Engineer: The target is an SH3 domain-containing protein from Streptomyces: MSVDRVEKVESTESTESTESSESAGTAAAVTTVAIDYYPVAPGVRLNVRSGPGTGYSVVKVLAEGVQVPIFCQTPGTSVSGPYGTSNIWDNIGGGQFVSDAYVHTGSDGYVASRCA

The starting minibinder is: MNKNVLMMKKMTAAFRKKGTYQGWDGDDLYSIMREHLLHYERNATSPEDKKVAEELREIFEEFVEIYEEKKKAAS

This is the structural model for those sequences.
Amino acid sequence: MSVDRVEKVESTESTESTESSESAGTAAAVTTVAIDYYPVAPGVRLNVRSGPGTGYSVVKVLAEGVQVPIFCQTPGTSVSGPYGTSNIWDNIGGGQFVSDAYVHTGSDGYVASRCA
Amino acid sequence: MNKNVLMMKKMTAAFRKKGTYQGWDGDDLYSIMREHLLHYERNATSPEDKKVAEELREIFEEFVEIYEEKKKAAS
């Protein structure tokens, strides 16, 4: 079982400030040019990697609640996070990937086009 | 206002004021904004989407001016 996060922060308070379900506006399912931004899960800090898997180098760490763009998604290493276990990795631009298991998309599946 | 325009404006404003946005430095923001703009331009087919792409390009060009200005000041 792989886990892709830095050490746990004192991680309970930000959860209550979920004033918007970003996924609530789901009408863009057919074709969309808009890029949706999604927050990093409350209570965690999220590794950003140079590829879609825990074997790729960590290039930076994102704080809880940071809004990341999802340009495309691709399967990679399975990771367990607050939203369950997932093999989905989100391309957030600039060759940077994060595990979808730590991103609040409101879905347990793909929310953007596959990367290729 | 389009959510992508709002986000890119927010990033640019924070970068101008603080030199970062949510821990993302100028190089990160450049890469993200550039990829976002190109995605919009490649995929915009409706007049509405093309208008948004134009707005995003204007914001990106403003960001690039600030980015280059800060790089020259640091050299």

Analyst: Every structure and outcome here is computed by a prediction model, with no binding measurements behind it.

Engineer: What does p.His39Ile, in the binder's second helix, do?

Analyst: It is predicted to strengthen binding, so this variant becomes the template on which further mutations are made. His39 hydrogen-bonds to the backbone of target Val33 and rests against target Ile35. Isoleucine instead meets target Phe71, while binder Trp24 gains contact with target Val66. A branched hydrocarbon plausibly suits this nonpolar patch better than a polar ring.

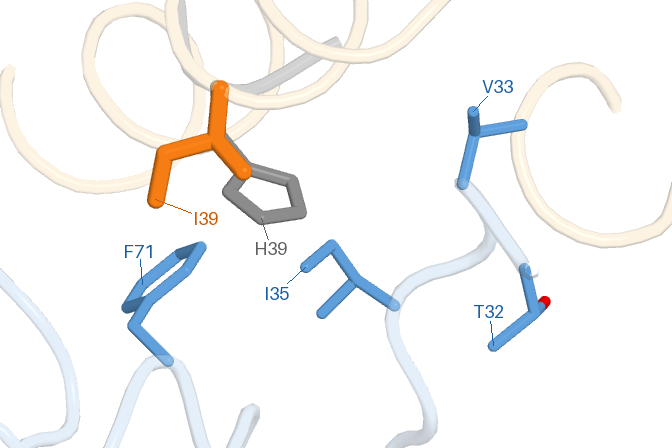
The p.His39Ile site, with the old side chain gray, the new one orange, and target Thr32, Val33, Ile35 and Phe71 blue. Only one of the repeated predictions is pictured each time, with dashes for its possible hydrogen bonds; the text follows the consensus of the predictions, so the two can differ.

Engineer: How about p.Met7Phe in the first helix, p.Asp28Glu in the second and p.Ala44Gly in a loop?

Analyst: Together they are predicted to destabilize the complex. Position 7 still touches target Tyr37, position 28 keeps its salt bridge to target Lys60, and position 44 stays marginal. Binder Trp24 and Ile32 find new contacts, but binder Met11 leaves target Tyr37 and binder Gln22 loses its hydrogen bond to the backbone of target Gln67. No single mutation can be blamed from this variant.

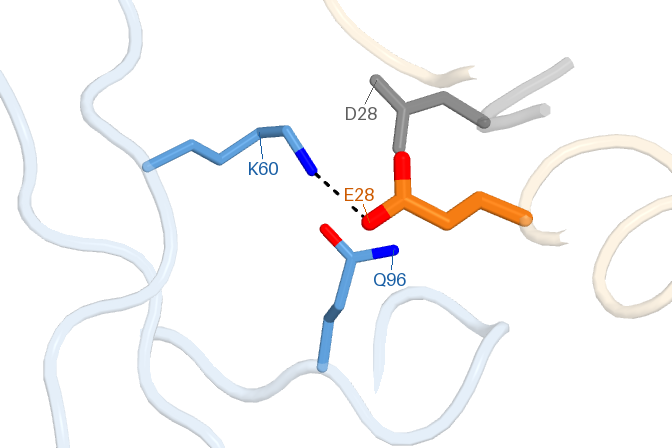
The p.Asp28Glu mutation beside target Lys60 and Gln96.

Engineer: And p.Met7Phe alone?

Analyst: That is predicted to weaken binding too. The ring keeps methionine's contact with target Tyr37 and adds target Gln67, while binder Trp24 trades target Val66 for Lys60. Flexible methionine may fit here more easily than a rigid ring.

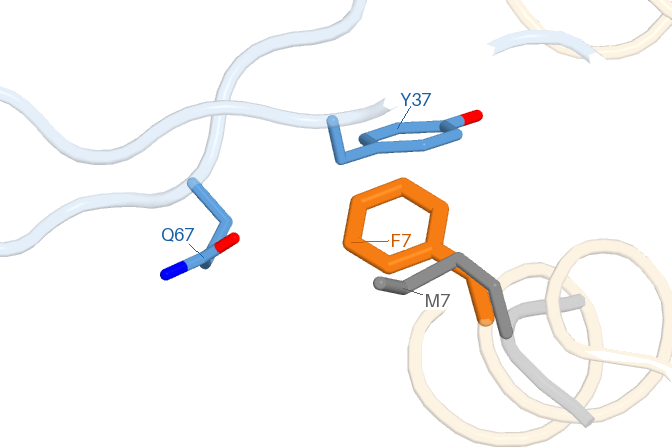
The p.Met7Phe mutation with target Tyr37 and Gln67.

Engineer: What happens with p.Asp49Phe in the third helix?

Analyst: The predicted effect is a less stable complex. Both side chains lie against target Val33, so the contacts do not explain it. A hydrophobic neighbor evidently does not guarantee a gain from a hydrophobic replacement.

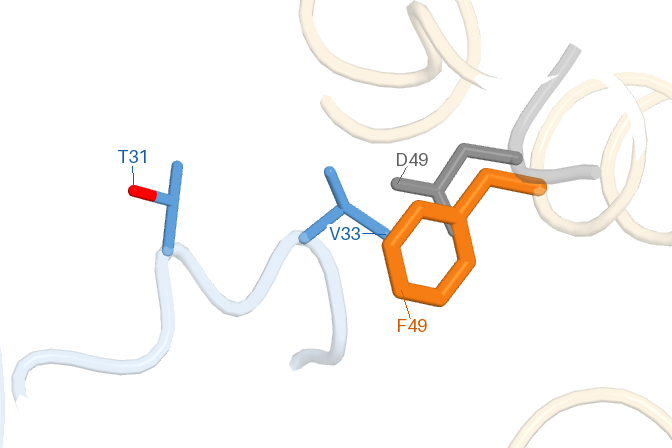
The p.Asp49Phe mutation near target Thr31 and Val33.

Engineer: Suppose the loop mutation p.Gln22Met comes with p.Ile39Ala and p.Asp49Trp.

Analyst: That combination is predicted to weaken binding greatly. In the template, these positions touch target Val66, Phe71 and Val33, respectively, and Gln22 also hydrogen-bonds to the backbone of target Gln67. The variant cannot be placed reliably, so its contacts are unknown. Removing an amide, shrinking a nonpolar side chain or adding bulk could each contribute.

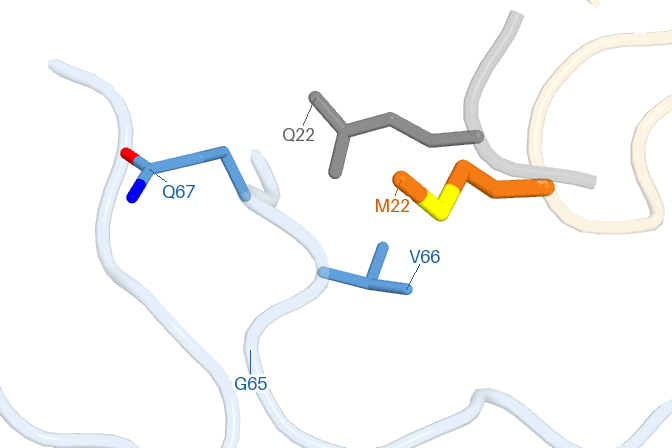
The p.Gln22Met mutation with target Gly65, Val66 and Gln67.

Engineer: What about p.Asn4Glu in the first helix?

Analyst: It is predicted to destabilize the complex. Asn4 touches target Ala34 and hydrogen-bonds to the backbone of target Ile35. Glutamate keeps both interactions and adds packing against Ile35, so lost contacts are not the explanation. A negative charge near target Asp36 is one possible cost.

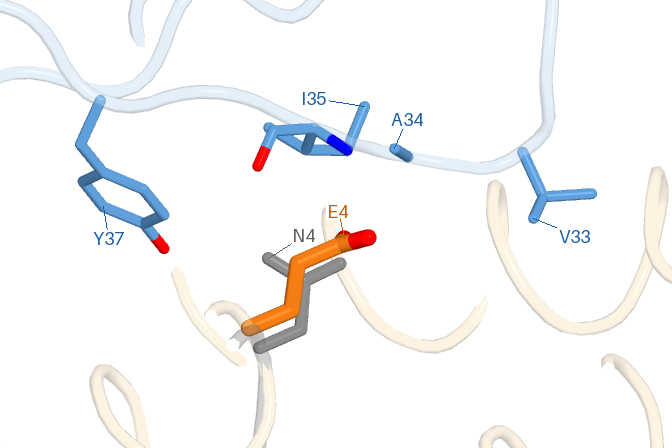
The p.Asn4Glu mutation among target Val33, Ala34, Ile35 and Tyr37.

Engineer: And p.Asn4Phe at the same position?

Analyst: Binding is predicted to weaken sharply, and no trustworthy bound arrangement emerges. Phenylalanine's side chain cannot reproduce asparagine's hydrogen bond to the backbone of target Ile35. Taken with glutamate, this suggests a preference for a small, neutral, polar group.

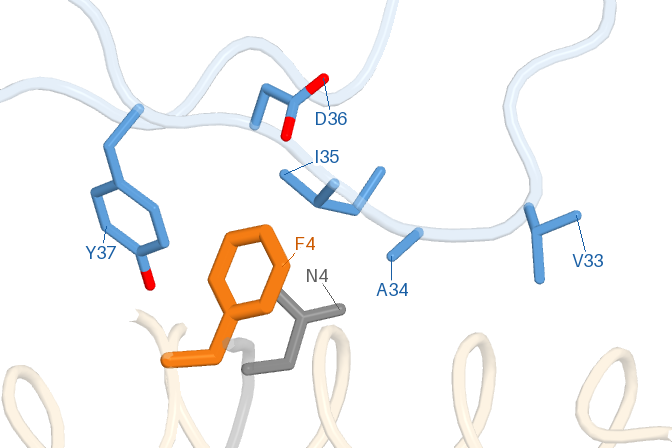
The p.Asn4Phe mutation alongside target residues Val33 through Tyr37.

Engineer: How do p.Asn4Val, p.Gly23Met in the loop and p.Glu35Arg in the second helix fare?

Analyst: They are predicted to destabilize the complex severely, leaving its geometry uncertain. Valine lacks the amide of Asn4, and methionine adds bulk where Gly23 has no consistent partner. Arginine reverses the charge of binder Glu35, which touches target Phe71 and hydrogen-bonds to the backbone of target Gly94. Their effects cannot be separated.

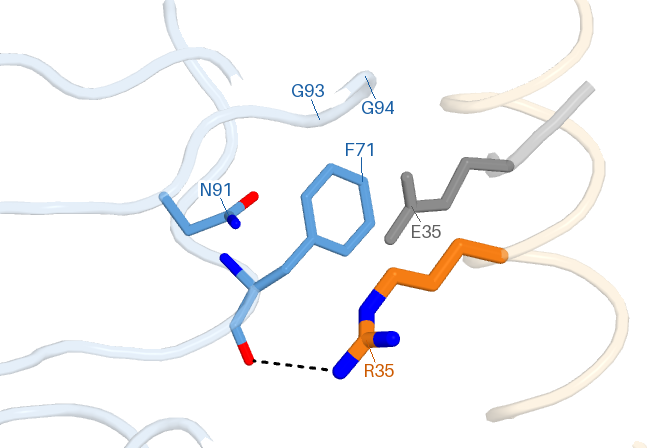
The p.Glu35Arg mutation with target Phe71, Asn91, Gly93 and Gly94.

Engineer: What follows from p.Met11Ala in the first helix?

Analyst: Weaker binding is predicted. Met11 reaches target Tyr37, whereas alanine makes no lasting contact. Binder Gln22 also leaves target Val66, although binder Trp24 gains a hydrogen bond to the backbone of target Gln67. Position 11 probably needs length to reach the aromatic ring.

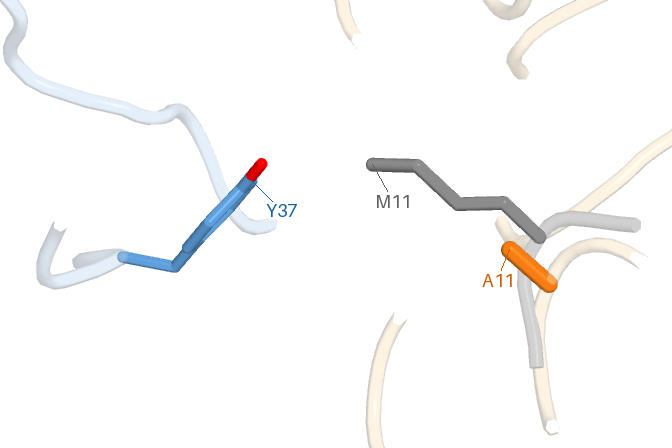
The p.Met11Ala mutation opposite target Tyr37.

Engineer: What does p.Trp24Phe do in the loop?

Analyst: It is predicted to stabilize the complex, and Phe24 joins Ile39 in the template. Either ring sits against target Leu62 and Val66, while binder Glu35 loses its hydrogen bond to the backbone of target Gly94. These contacts do not explain the gain, though a smaller, wholly nonpolar ring may suit the aliphatic patch better.

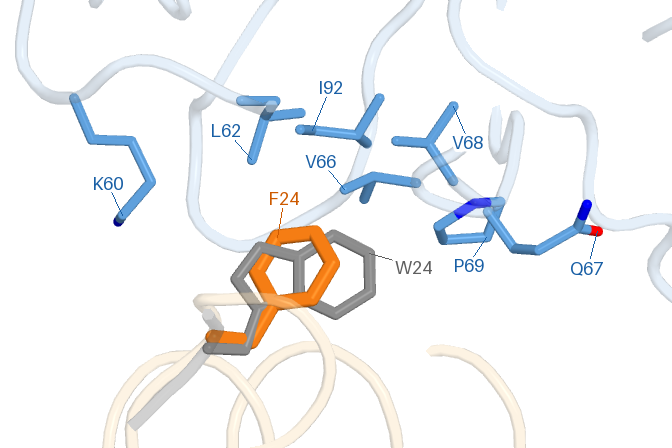
The p.Trp24Phe mutation with target residues including Leu62, Val66, Pro69 and Ile92.

Engineer: And p.Glu54Arg in the third helix?

Analyst: This mutation is predicted to weaken binding substantially. Neither side chain consistently touches the target, so the interface offers no direct explanation. Reversing the charge might disturb interactions within the binder itself.

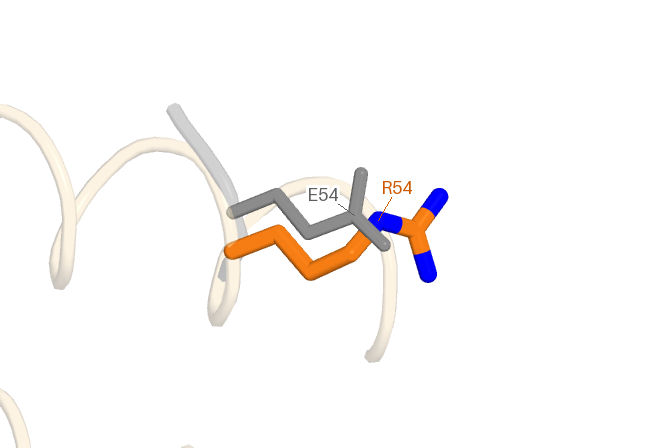
The p.Glu54Arg mutation, with no target residue close enough to draw.

Engineer: What about p.Lys9Arg in the first helix, p.His36Thr in the second and p.Ala44Gly?

Analyst: They are predicted to stabilize the complex greatly, and all three enter the template. Binder His36 touches target Ile35, Tyr37 and Phe71 and hydrogen-bonds to Tyr37; threonine retains only the Ile35 contact. Position 9 has no regular target partner, and position 44 just grazes target Val33, before and after.

Binder Ile39 now reaches target Val33 as binder Asn43 and Asp49 leave it. Binder Glu35 meets target Gly93 and recovers its hydrogen bond to Gly94. The smaller threonine may let the helix settle differently, but the credit belongs to the combination.

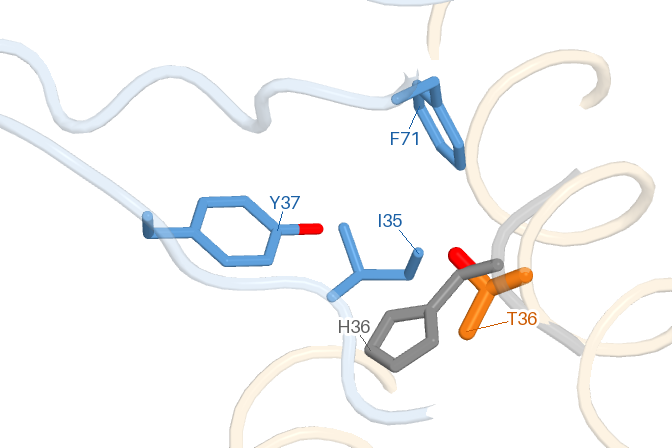
The p.His36Thr mutation beside target Ile35, Tyr37 and Phe71.

Engineer: How does p.Asn4Met behave on this template?

Analyst: The complex is predicted to lose stability. Methionine lies along target Ile35, Asp36 and Tyr37 but gives up the hydrogen bond to the Ile35 backbone. Other contacts shift too, including binder Ile39 leaving target Val33. Broader packing apparently does not make up for the amide.

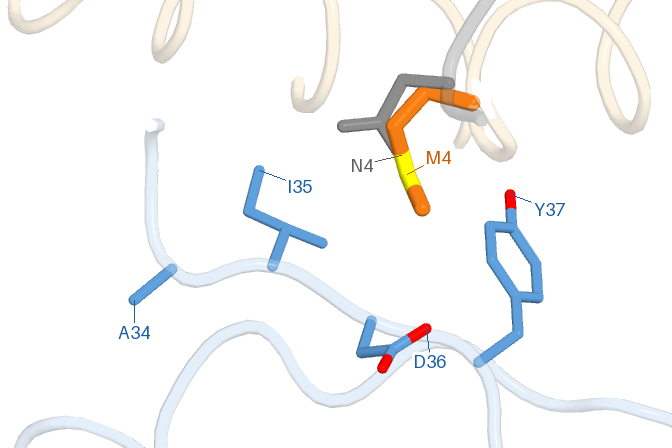
The p.Asn4Met mutation with target Ala34, Ile35, Asp36 and Tyr37.

Engineer: What if p.Gly44Ala restores the original loop residue?

Analyst: Predicted binding is essentially unchanged, and the template keeps Gly44. Glycine only brushes target Val33, and alanine has no persistent contact. This suggests that the combination's gain comes from binder Arg9, Thr36 or both.

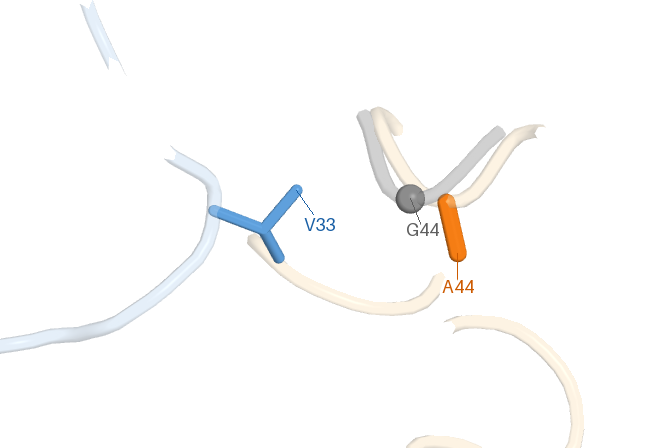
The p.Gly44Ala mutation near target Val33.

Engineer: What is the effect of p.Glu35Lys?

Analyst: It leaves predicted stability about the same, so binder Glu35 stays. Lysine still leans on target Phe71 but loses the contact with target Gly93 and the hydrogen bond to Gly94. The hydrocarbon stretch common to both side chains may matter more than the charged tip.

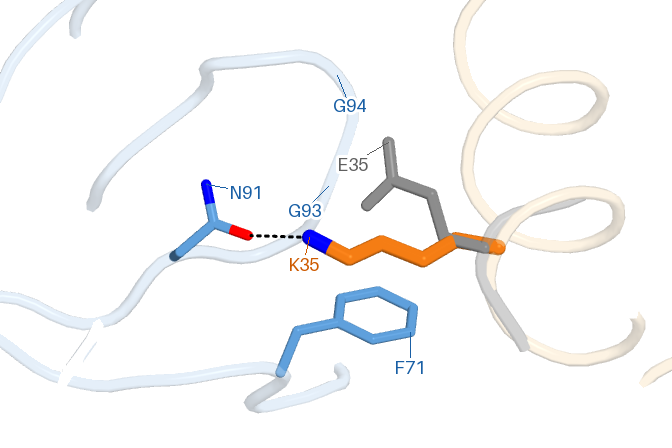
The p.Glu35Lys mutation beside target Phe71, Asn91, Gly93 and Gly94.

Engineer: And p.Tyr40Arg, also in the second helix?

Analyst: No clear change in binding is predicted, and Tyr40 remains. Both residues cover target Val33 and Ala34, although binder Ile39 loses Val33 in the variant. Arginine's long chain can apparently stand in for the ring.

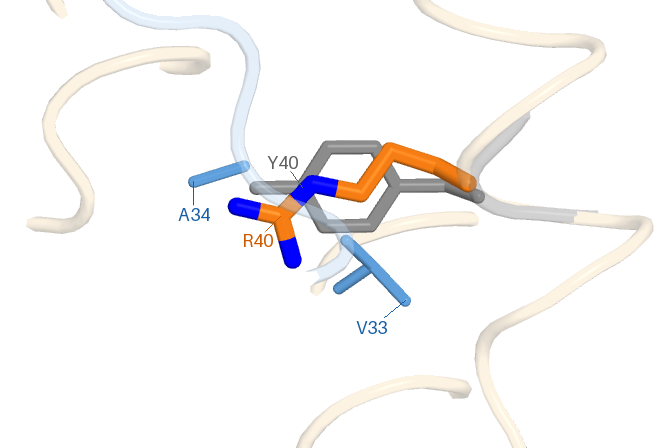
The p.Tyr40Arg mutation with target Val33 and Ala34.

Engineer: How about p.Ile39Leu?

Analyst: The complex is predicted to be about equally stable, so the template retains Ile39. Isoleucine touches target Val33, Ile35 and Phe71, while leucine keeps the first two. Nonpolar bulk of this size seems more important than the Phe71 contact itself.

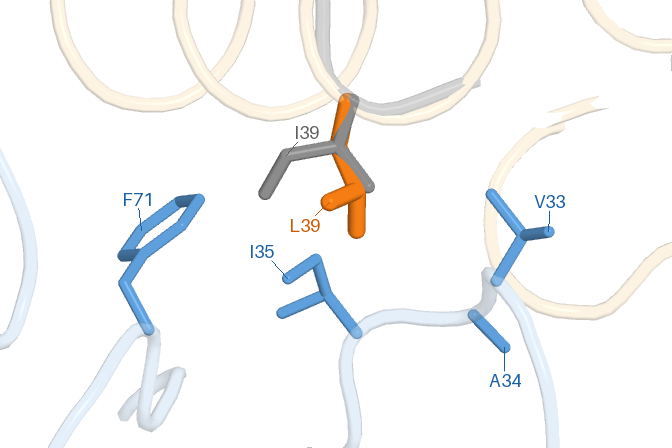
The p.Ile39Leu mutation among target Val33, Ala34, Ile35 and Phe71.

Engineer: What do p.Asn4Thr, p.Gly23Pro and p.Asp28Glu do together?

Analyst: They are predicted to weaken binding by a wide margin. Thr4 keeps the hydrogen bond to the backbone of target Ile35 but loses the packing. Pro23 engages target Lys60 and Leu62, where glycine only skims Lys60, and Glu28 preserves the Lys60 salt bridge.

Despite new contacts from the third helix, binder Phe24 leaves target Leu62 and Val66, and binder Lys3 loses its salt bridge to target Asp36. Proline may reshape the loop and displace Phe24, but its role is not isolated.

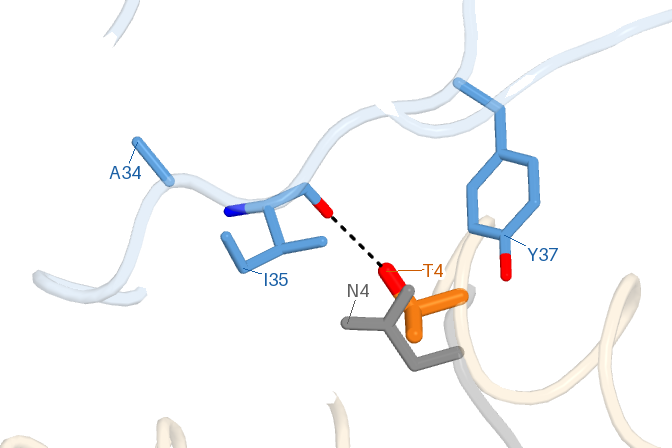
The p.Asn4Thr mutation near target Ala34, Ile35 and Tyr37.

Engineer: Which design comes out best overall?

Analyst: The template carrying p.Lys9Arg, p.Trp24Phe, p.His36Thr, p.His39Ile and p.Ala44Gly. It is predicted to form a far more stable complex than the starting design, with a confidently modelled interface. Its sequence is: MNKNVLMMRKMTAAFRKKGTYQGFDGDDLYSIMRETLLIYERNGTSPEDKKVAEELREIFEEFVEIYEEKKKAAS

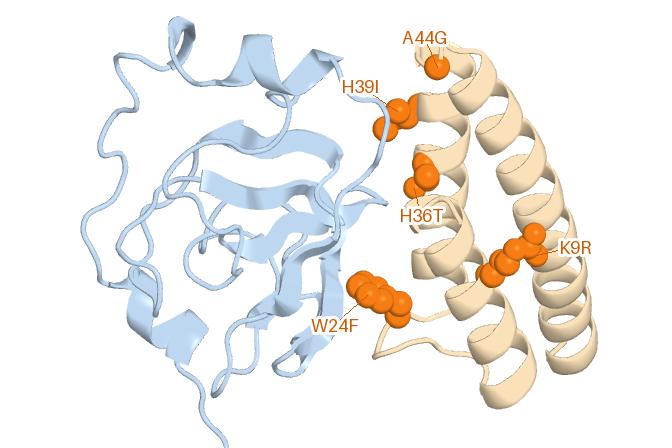
The whole final complex, with the target pale blue, the binder pale orange and side chains that differ from the start as orange spheres.

Engineer: What does this target want from a binder?

Analyst: The predictions favor well-fitted nonpolar side chains. These are isoleucine or leucine at binder position 39 against target Val33 and Ile35, phenylalanine at 24 against target Leu62 and Val66, and methionines at 7 and 11 against target Tyr37. Binder Gln22 also touches target Val66, and binder Ile32 covers target Pro69 and Phe71. Binder Thr36, against target Ile35, is favored in combination with Arg9.

Among polar contacts, the clearest preference is binder Asn4, bonded to the backbone of target Ile35. The best design also pairs binder Lys3 with target Asp36 and binder Asp28 with target Lys60, though neither salt bridge is tested alone. Binder position 35 accepts glutamate or lysine, 40 tyrosine or arginine, and 44 glycine or alanine.

The predictions argue against replacing Asn4, shortening Met11 to alanine, putting phenylalanine at 7 or 49, and placing arginine at 54, even though that position lies outside the interface.